Target: 5'(3')-deoxyribonucleotidase from Cytophagales

Target sequence: MPKRLNMSRKKTIAIDMDNVLVDIETNWINWYERELGVRVTREAMRGIPEDQAFPDPEAARKLLYQPGFFRGAPLMEGALEALEELNREYEIYIVSAAMEFPNSLLEKHDWIAEHFPFISWRNIVLCGDKSVIATDYMIDDHLKNLDFCKGIPVLFTAGHNIHVTKYTRVNNWKEATALFKRYLVA

Starting minibinder sequence: SPLERLIAGLLAEFGTIYIIVDLPDPRAKAFGERTLGPALSRMARRGEARAVLVLRNKAYMVFEVEAP

Backbone model:
């Protein structure tokens, strides 16, 4: 086969961490149940800001400061396989507004190193304001990050955003992978 | 507490109860968040109840509370 000259670079994706790669909803529910004894259902969290969905919101917010909350958080279903596949065709950046909770910085770094060792440290962005990110695509669960992103926005479904209609939506990593594969052909 | 004894008594009689908090009423909301939530947590930690928040919207917070 003749060698094809490729004059273009890989397209870039900024991938959110919380509720996109990391199942923060499940983690928070499980921590609240373990520490406070009350289980909050995912249905009870639908369409509500996460920090207001718990019976004792102040106690729930304190859990975010506990050692291990972020470090031990579960991987979002299908995320590992999806990033392995997409990393072949895209340059992936993992982007987290981690400065909102500075105690999370080391935990999030270590979490990424454990679960996504194939992502270079150069491609990890722990920041405050995501509007400075200039990737070709951004996948995120929060409108505040998508509203001002420079690239093409994709909304990842989370309980708090179920009523949002503004953006192209993916409900899971199977749908997200299929979407980004279609973007390669288009 | 008197609330925890009331709930325990109801669980002994009925096995499962539903507690509904009217969130637009600020007194009911404060009771739900400052008194009821913590009481259910204490009971659950002592093995006296199993509590699940099964619904929360703008109008209601609904707890399903079961005997252990």
């Amino acid at each position: 086969m003749p060698k094809r000259l490729n004059m273009s670079r890989k397209k870039t994706i900024a991938i959110d961490m919380d509720n996109v790669l990391v199942d923060i909803e499940t983690n928070w529910i499980n921590w609240y149940e373990r520490e406070l004894g009350v289980r909050v259902t995912r249905e009870a969290m639908r369409g509500i800001p996460e920090d207001q969905a718990f019976p004792d919101p102040e106690a729930a917010r304190k859990l975010l400061y506990q050692p291990g909350f972020f470090r031990g958080a579960p991987l979002m279903e299908g995320a590992l396989e999806a990033l392995e596949e997409l990393n072949r065709e895209y340059e992936i950046y993992i982007v987290s507004a981690a400065m909102e909770f500075p105690n999370s910085l080391l935990e999030k770094h270590d979490w990424i190193a454990e679960h996504f060792p194939f992502i270079s440290w150069r491609n990890i962005v722990l920041c405050g304001d995501k509007s400075v990110i200039a990737t070709d695509y951004m996948i995120d669960d929060h409108l505040k990050n998508l509203d001002f992103c420079k690239g093409i926005p994709v909304l990842f479904t989370a309980g708090h955003n179920i009523h949002v209609t503004k953006y192209t939506r993916v409900n899971n990593w199977k749908e997200a992978t299929a979407l980004f594969k279609r973007y390669l052909v288009a | 507490s008197p609330l925890e004894r009331l709930i325990a008594g109801l669980l002994a009689e009925f096995g499962t109860i539903y507690i509904i908090v009217d969130l637009p009423d600020p007194r009911a909301k404060a009771f739900g968040e400052r008194t009821l939530g913590p009481a259910l947590s204490r009971m659950a930690r002592r093995g006296e109840a199993r509590a699940v928040l099964v619904l929360r919207n703008k109008a209601y917070m609904v707890f399903e509370v079961e005997a252990p």

All structures and binding outcomes described here are computational predictions, and none has been measured experimentally.

## Trial 1: E33→T

E33, in the binder's second helix, rests against target P57. Predicted binding is essentially unchanged by E33→T, and the starting design remains the parent sequence. The shorter threonine only grazes target P55 and D56, suggesting that the P57 contact contributes little.

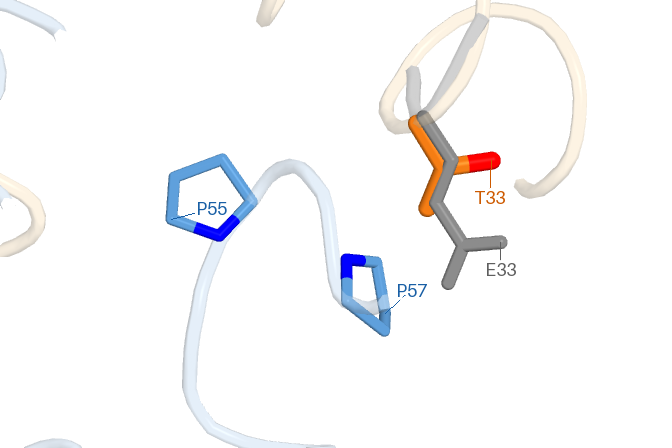
E33→T near target P55 and P57, with the old side chain in gray, the new one in orange and target residues in blue. Only one of the repeated predictions is pictured each time, with dashes for its possible hydrogen bonds; the text counts only contacts that most of the models share.

## Trial 2: L40→K/L53→F

Binder L40, in helix 2, lightly contacts target V38. Binder L53, in strand 2, forms backbone hydrogen bonds with target R39 and T41 and lies against V40, A44 and P55. The predicted effect of the pair is negative, and both are discarded. The variant cannot be placed reliably on the target. Either a charge near V38 or an oversized ring at position 53 could be responsible.

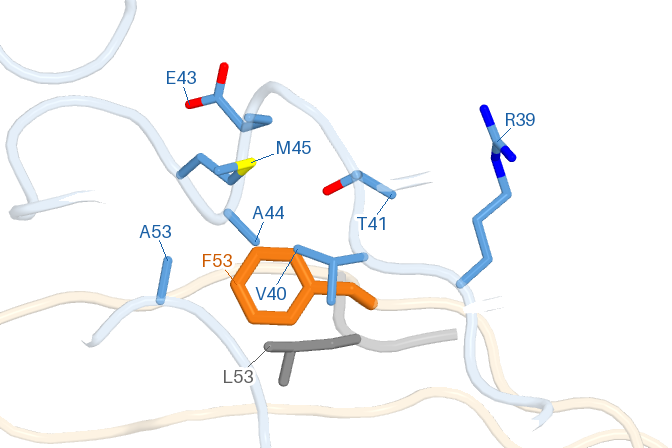
L53→F overlaid on the parent's pose, near target R39, V40, T41 and A44.

## Trial 3: V52→P

Binder V52 contacts target R39 and lies between residues 51 and 53, which both hydrogen-bond to that residue's backbone. Proline reduces predicted binding and is not kept. No dependable complex emerges, plausibly because proline lacks an amide hydrogen and distorts the strand that pairs with the target.

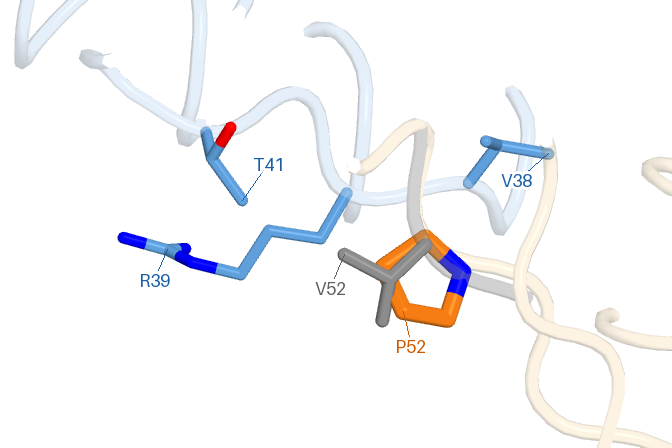
V52→P overlaid on the parent's pose, beside target V38, R39 and T41.

## Trial 4: N57→S

N57 sits in a binder loop and makes no persistent contact with the target. Serine is predicted to be tolerated, without benefit, so the parent sequence stands. It also stays clear of the target, consistent with a position outside the interface.

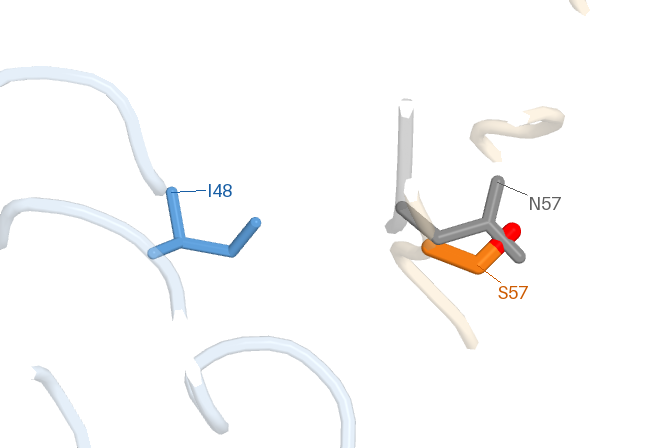
N57→S, shown with target I48.

## Trial 5: L40→E

Binder L40, which brushes target V38, is here replaced alone. Predicted affinity is lower with glutamate, and leucine stays. The binding mode becomes uncertain, as it did in the lysine-containing variant. A charge may be poorly accommodated beside the nonpolar V38, or leucine may support the binder's own fold.

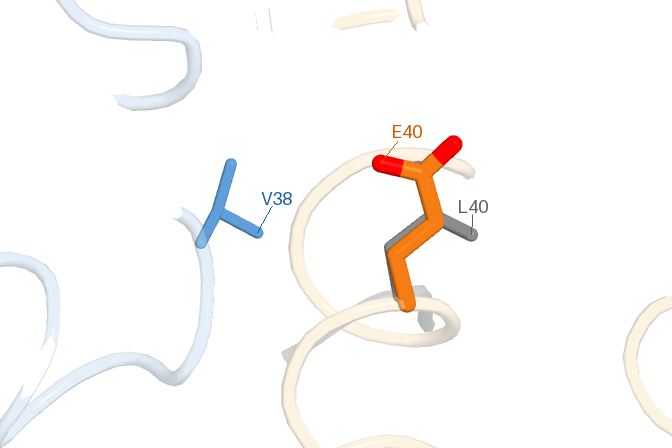
L40→E beside target V38.

## Trial 6: A51→V

A51, in binder strand 2, touches target V38 and shares a backbone hydrogen bond with R39. Predicted binding is improved by valine, and this variant becomes the parent sequence. Both interactions persist, and binder R45 now meets target L36. Valine favors β-strands and offers more nonpolar surface, so it probably steadies the pairing while fitting more closely against V38.

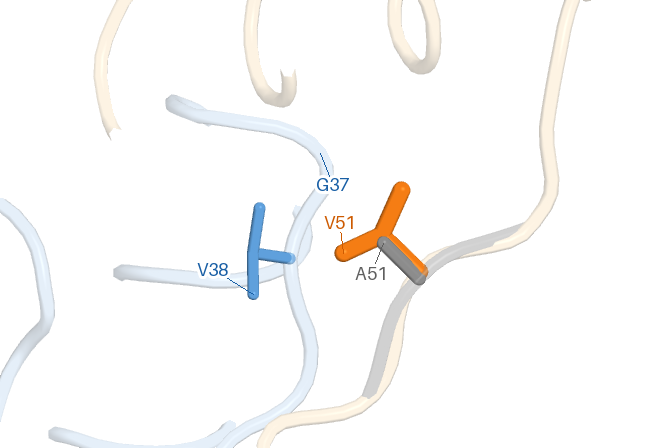
A51→V next to target G37 and V38.

## Trial 7: L55→I

Binder L55, in strand 2, makes only marginal contact with target A44. The predicted effect of isoleucine is neutral, and it is not adopted. The contact remains marginal, so the branching of this side chain seems to matter little.

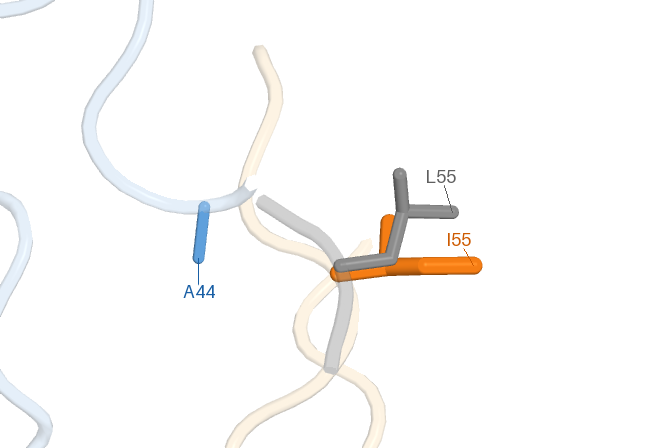
L55→I near target A44.

## Trial 8: R56→F

R56, in binder strand 2, lies along target A44 and I48 and hydrogen-bonds to the backbone of Q52. With phenylalanine, predicted affinity is about the same, and arginine is retained. The ring contacts target A44, I48 and A53 but cannot form the hydrogen bond. Elsewhere, binder V52 settles against target R39, while binder E33 and S41 lose their packing with target P57 and L36, respectively. The gains may simply offset the losses.

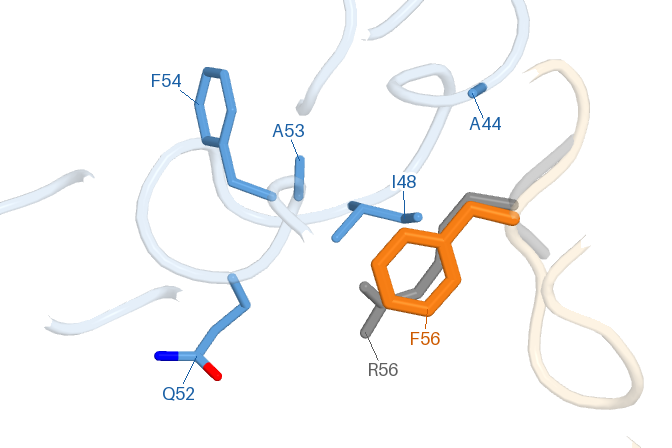
R56→F among target A44, I48, Q52, A53 and F54.

## Trial 9: S41→L

S41, in binder helix 2, touches target L36 and hydrogen-bonds to its backbone. Leucine is predicted to be highly damaging and is rejected. The model finds no convincing arrangement for the complex. Leucine has no hydroxyl to make that bond and is probably too large for so close an approach.

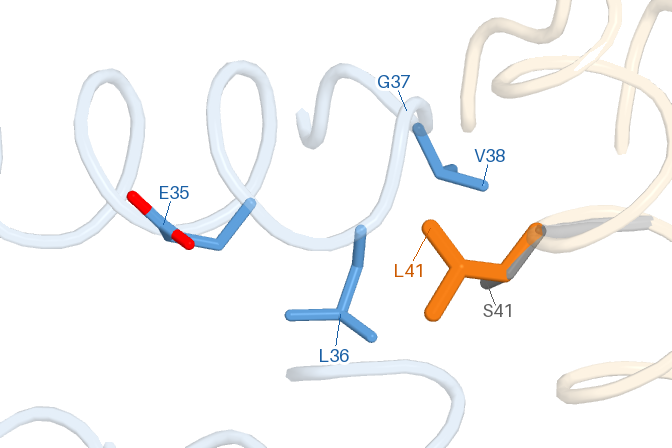
S41→L overlaid on the parent's pose, near target E35, L36, G37 and V38.

## Trial 10: S41→F

The same binder serine, hydrogen-bonded to the backbone of target L36, is exchanged for an aromatic residue. Predicted binding is greatly reduced, and S41 is kept. Again the binder has no well-defined placement. The two results suggest a need for a small polar residue here, although they do not separate size from hydrogen bonding.

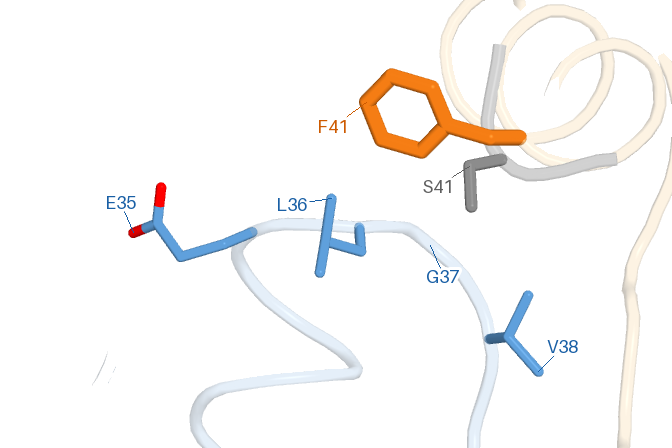
S41→F near target E35, L36, G37 and V38.

## Trial 11: V52→F/L53→N

In the parent sequence, V52 skims target R39 and T41, while L53 pairs with their backbones and contacts V40, A44 and P55. The predicted effect is strongly negative, and neither substitution is carried forward. No reliable complex is obtained. Placing a polar amide against three nonpolar residues is a plausible cause, but the pair does not isolate it.

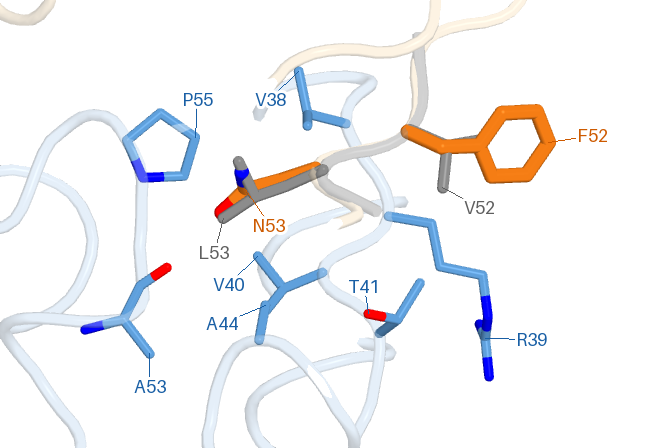
V52→F/L53→N with target V38, R39, V40, T41, A44 and P55.

## Trial 12: V51→S

Binder V51 sits against target V38 and bonds to the backbone of R39. Serine gives lower predicted affinity, so valine remains. Both local interactions survive, but the contact between binder R45 and target L36, which appeared with valine, is lost. A small polar side chain probably complements V38 less well, in keeping with valine's advantage over alanine.

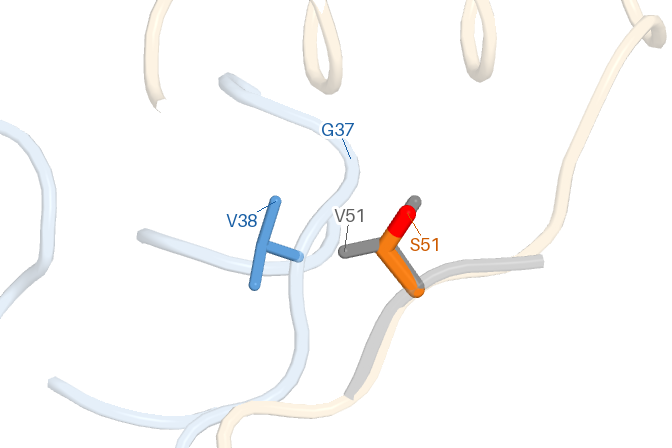
V51→S next to target G37 and V38.

## Trial 13: V52→Y

Binder V52, at the edge of target R39 and T41, is now substituted alone. Tyrosine is predicted to be advantageous and enters the parent sequence. It makes fuller contact with R39, although binder E33 and S41 no longer lie closely against target P57 and L36, respectively. An aromatic ring can favorably cover an arginine side chain, which may explain the gain. It also points to L53→N as the likelier problem in trial 11.

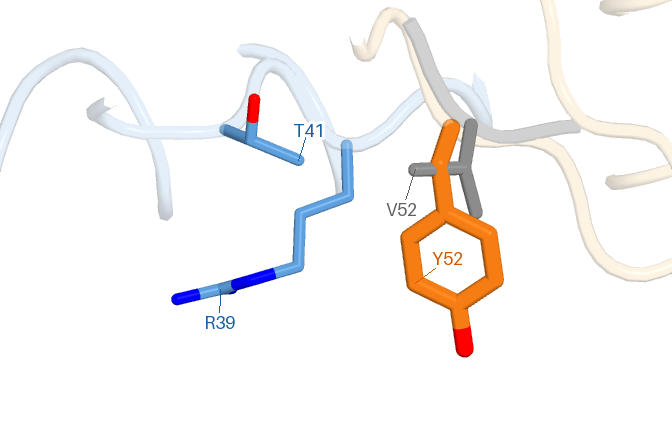
V52→Y beside target R39 and T41.

## Trial 14: R45→D/V51→I

R45, in binder helix 2, contacts target L36, and binder V51 adjoins target V38 while bonding to the R39 backbone. Together the substitutions reduce predicted binding, and both are dropped. Isoleucine preserves the interactions of valine, and binder F63 gains contact with V38, but aspartate has no lasting contact with the target. Loss of arginine's long reach to L36 is a reasonable explanation, though isoleucine may also contribute.

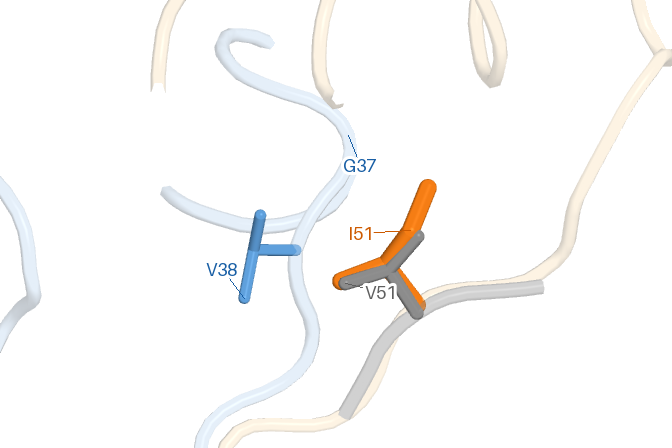
V51→I next to target G37 and V38.

## Trial 15: F63→L

F63, in binder strand 3, presses against target P55. Predicted affinity is much lower with leucine, and the parent sequence is retained. Leucine still reaches P55, and binder E33 and S41 regain their packing with target P57 and L36, so the contacts alone do not explain the result. The flat aromatic face may suit proline better, or may support the binder's core.

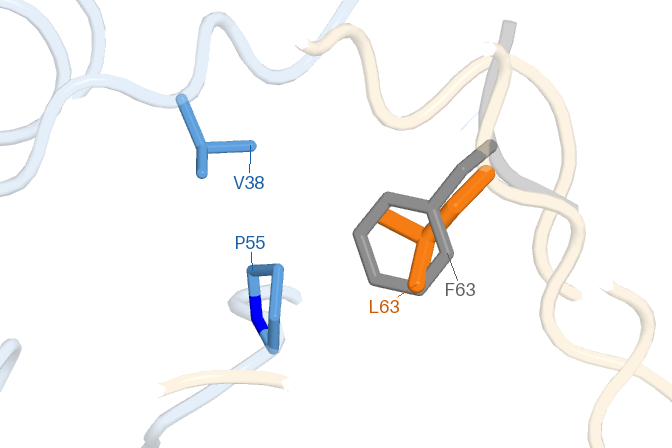
F63→L near target V38 and P55.

## Trial 16: F63→V

Binder F63, the partner of target P55, is replaced by a still smaller aliphatic residue. This is predicted to be severely damaging and is not adopted. The complex can no longer be modelled with confidence. As with leucine, hydrophobicity alone appears insufficient without the size or shape of the ring.

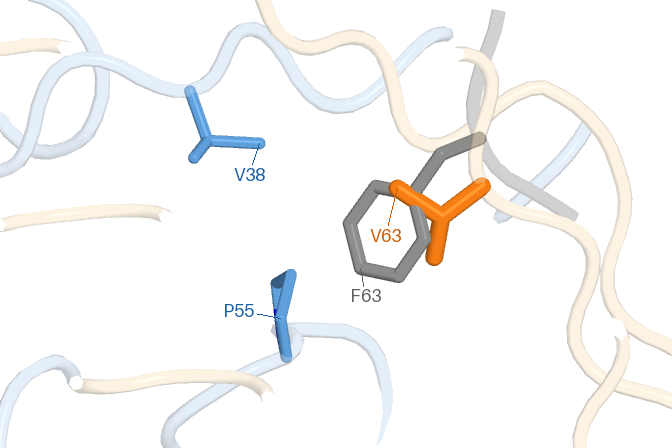
F63→V near target V38 and P55.

## Trial 17: R56→V

Binder R56 contacts target A44 and I48 and donates a hydrogen bond to the Q52 backbone. The predicted effect of valine is negative, leaving the parent sequence as it was. Valine keeps both nonpolar contacts but loses the bond, and binder L53 loses contact with target A44. Unlike phenylalanine, it may be too small to compensate through packing.

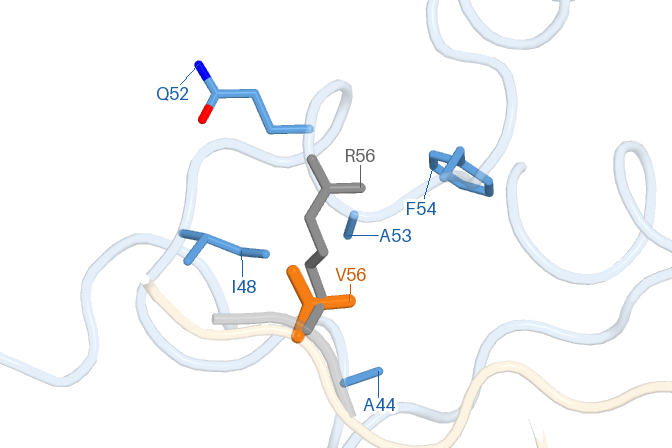
R56→V among target A44, I48, Q52, A53 and F54.

## Trial 18: G37→Y/R56→N

G37, in binder helix 2, has no consistent target contact, while binder R56 meets target A44, I48 and the Q52 backbone. Predicted binding is greatly improved, and both substitutions are kept. Y37 reaches target P55, giving it another aromatic partner alongside binder F63. N56 gives up I48 but retains A44 and hydrogen-bonds to the backbone of target A53. Either change could help, and their contributions cannot be separated.

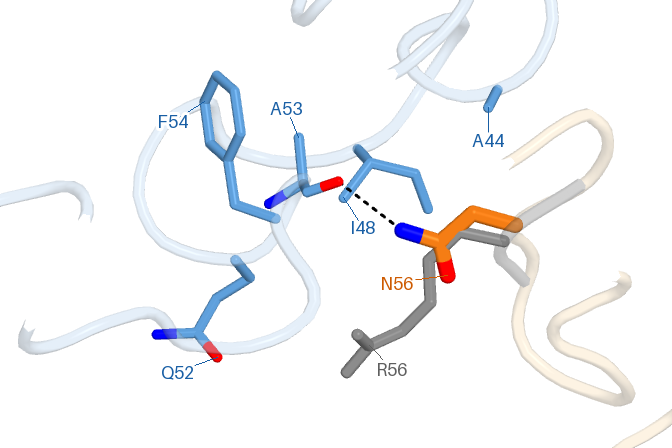
R56→N among target A44, I48, Q52, A53 and F54.

## Final design and interface preferences

The best design carries G37→Y/A51→V/V52→Y/R56→N. It has a confidently modelled interface and much higher predicted affinity than the starting design.

Final sequence: SPLERLIAGLLAEFGTIYIIVDLPDPRAKAFGERTLYPALSRMARRGEARVYLVLNNKAYMVFEVEAP

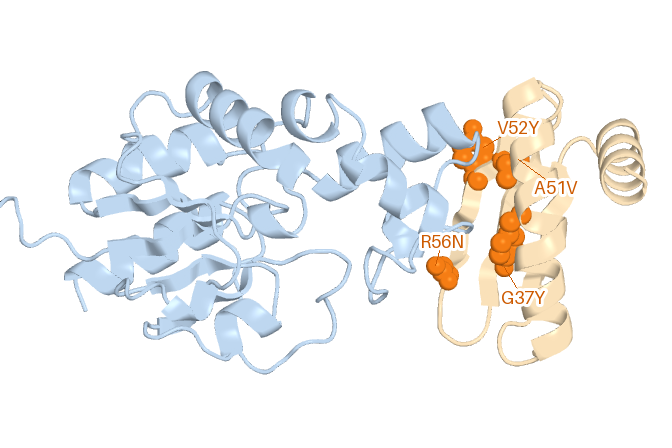
The complete final complex, with the target in pale blue, the binder in pale orange and side chains that differ from the start as orange spheres.

The predictions favor a binder strand that pairs with the target backbone at R39 and T41 through positions 51 and 53. Along it, they favor valine at 51 against target V38, tyrosine at 52 against R39, and leucine at 53 against V40, A44 and P55, although L53 was only varied in combination. Target P55 appears to prefer aromatic partners, with clear support for binder F63 and support for Y37 only together with N56. Position 56 seems to need either a hydrogen bond to the target backbone at Q52 or A53, or a broad nonpolar surface.

In binder helix 2, the favored arrangement keeps a small hydrogen-bonding serine at 41 and probably the long arginine at 45, both facing target L36, while binder A44 lies against target G37. Binder positions 33, 55 and 57 tolerate the substitutions tried. The predictions argue against charge at 40, bulky hydrophobic residues at 41, serine at 51, proline at 52, valine at 56 and smaller aliphatic residues at 63.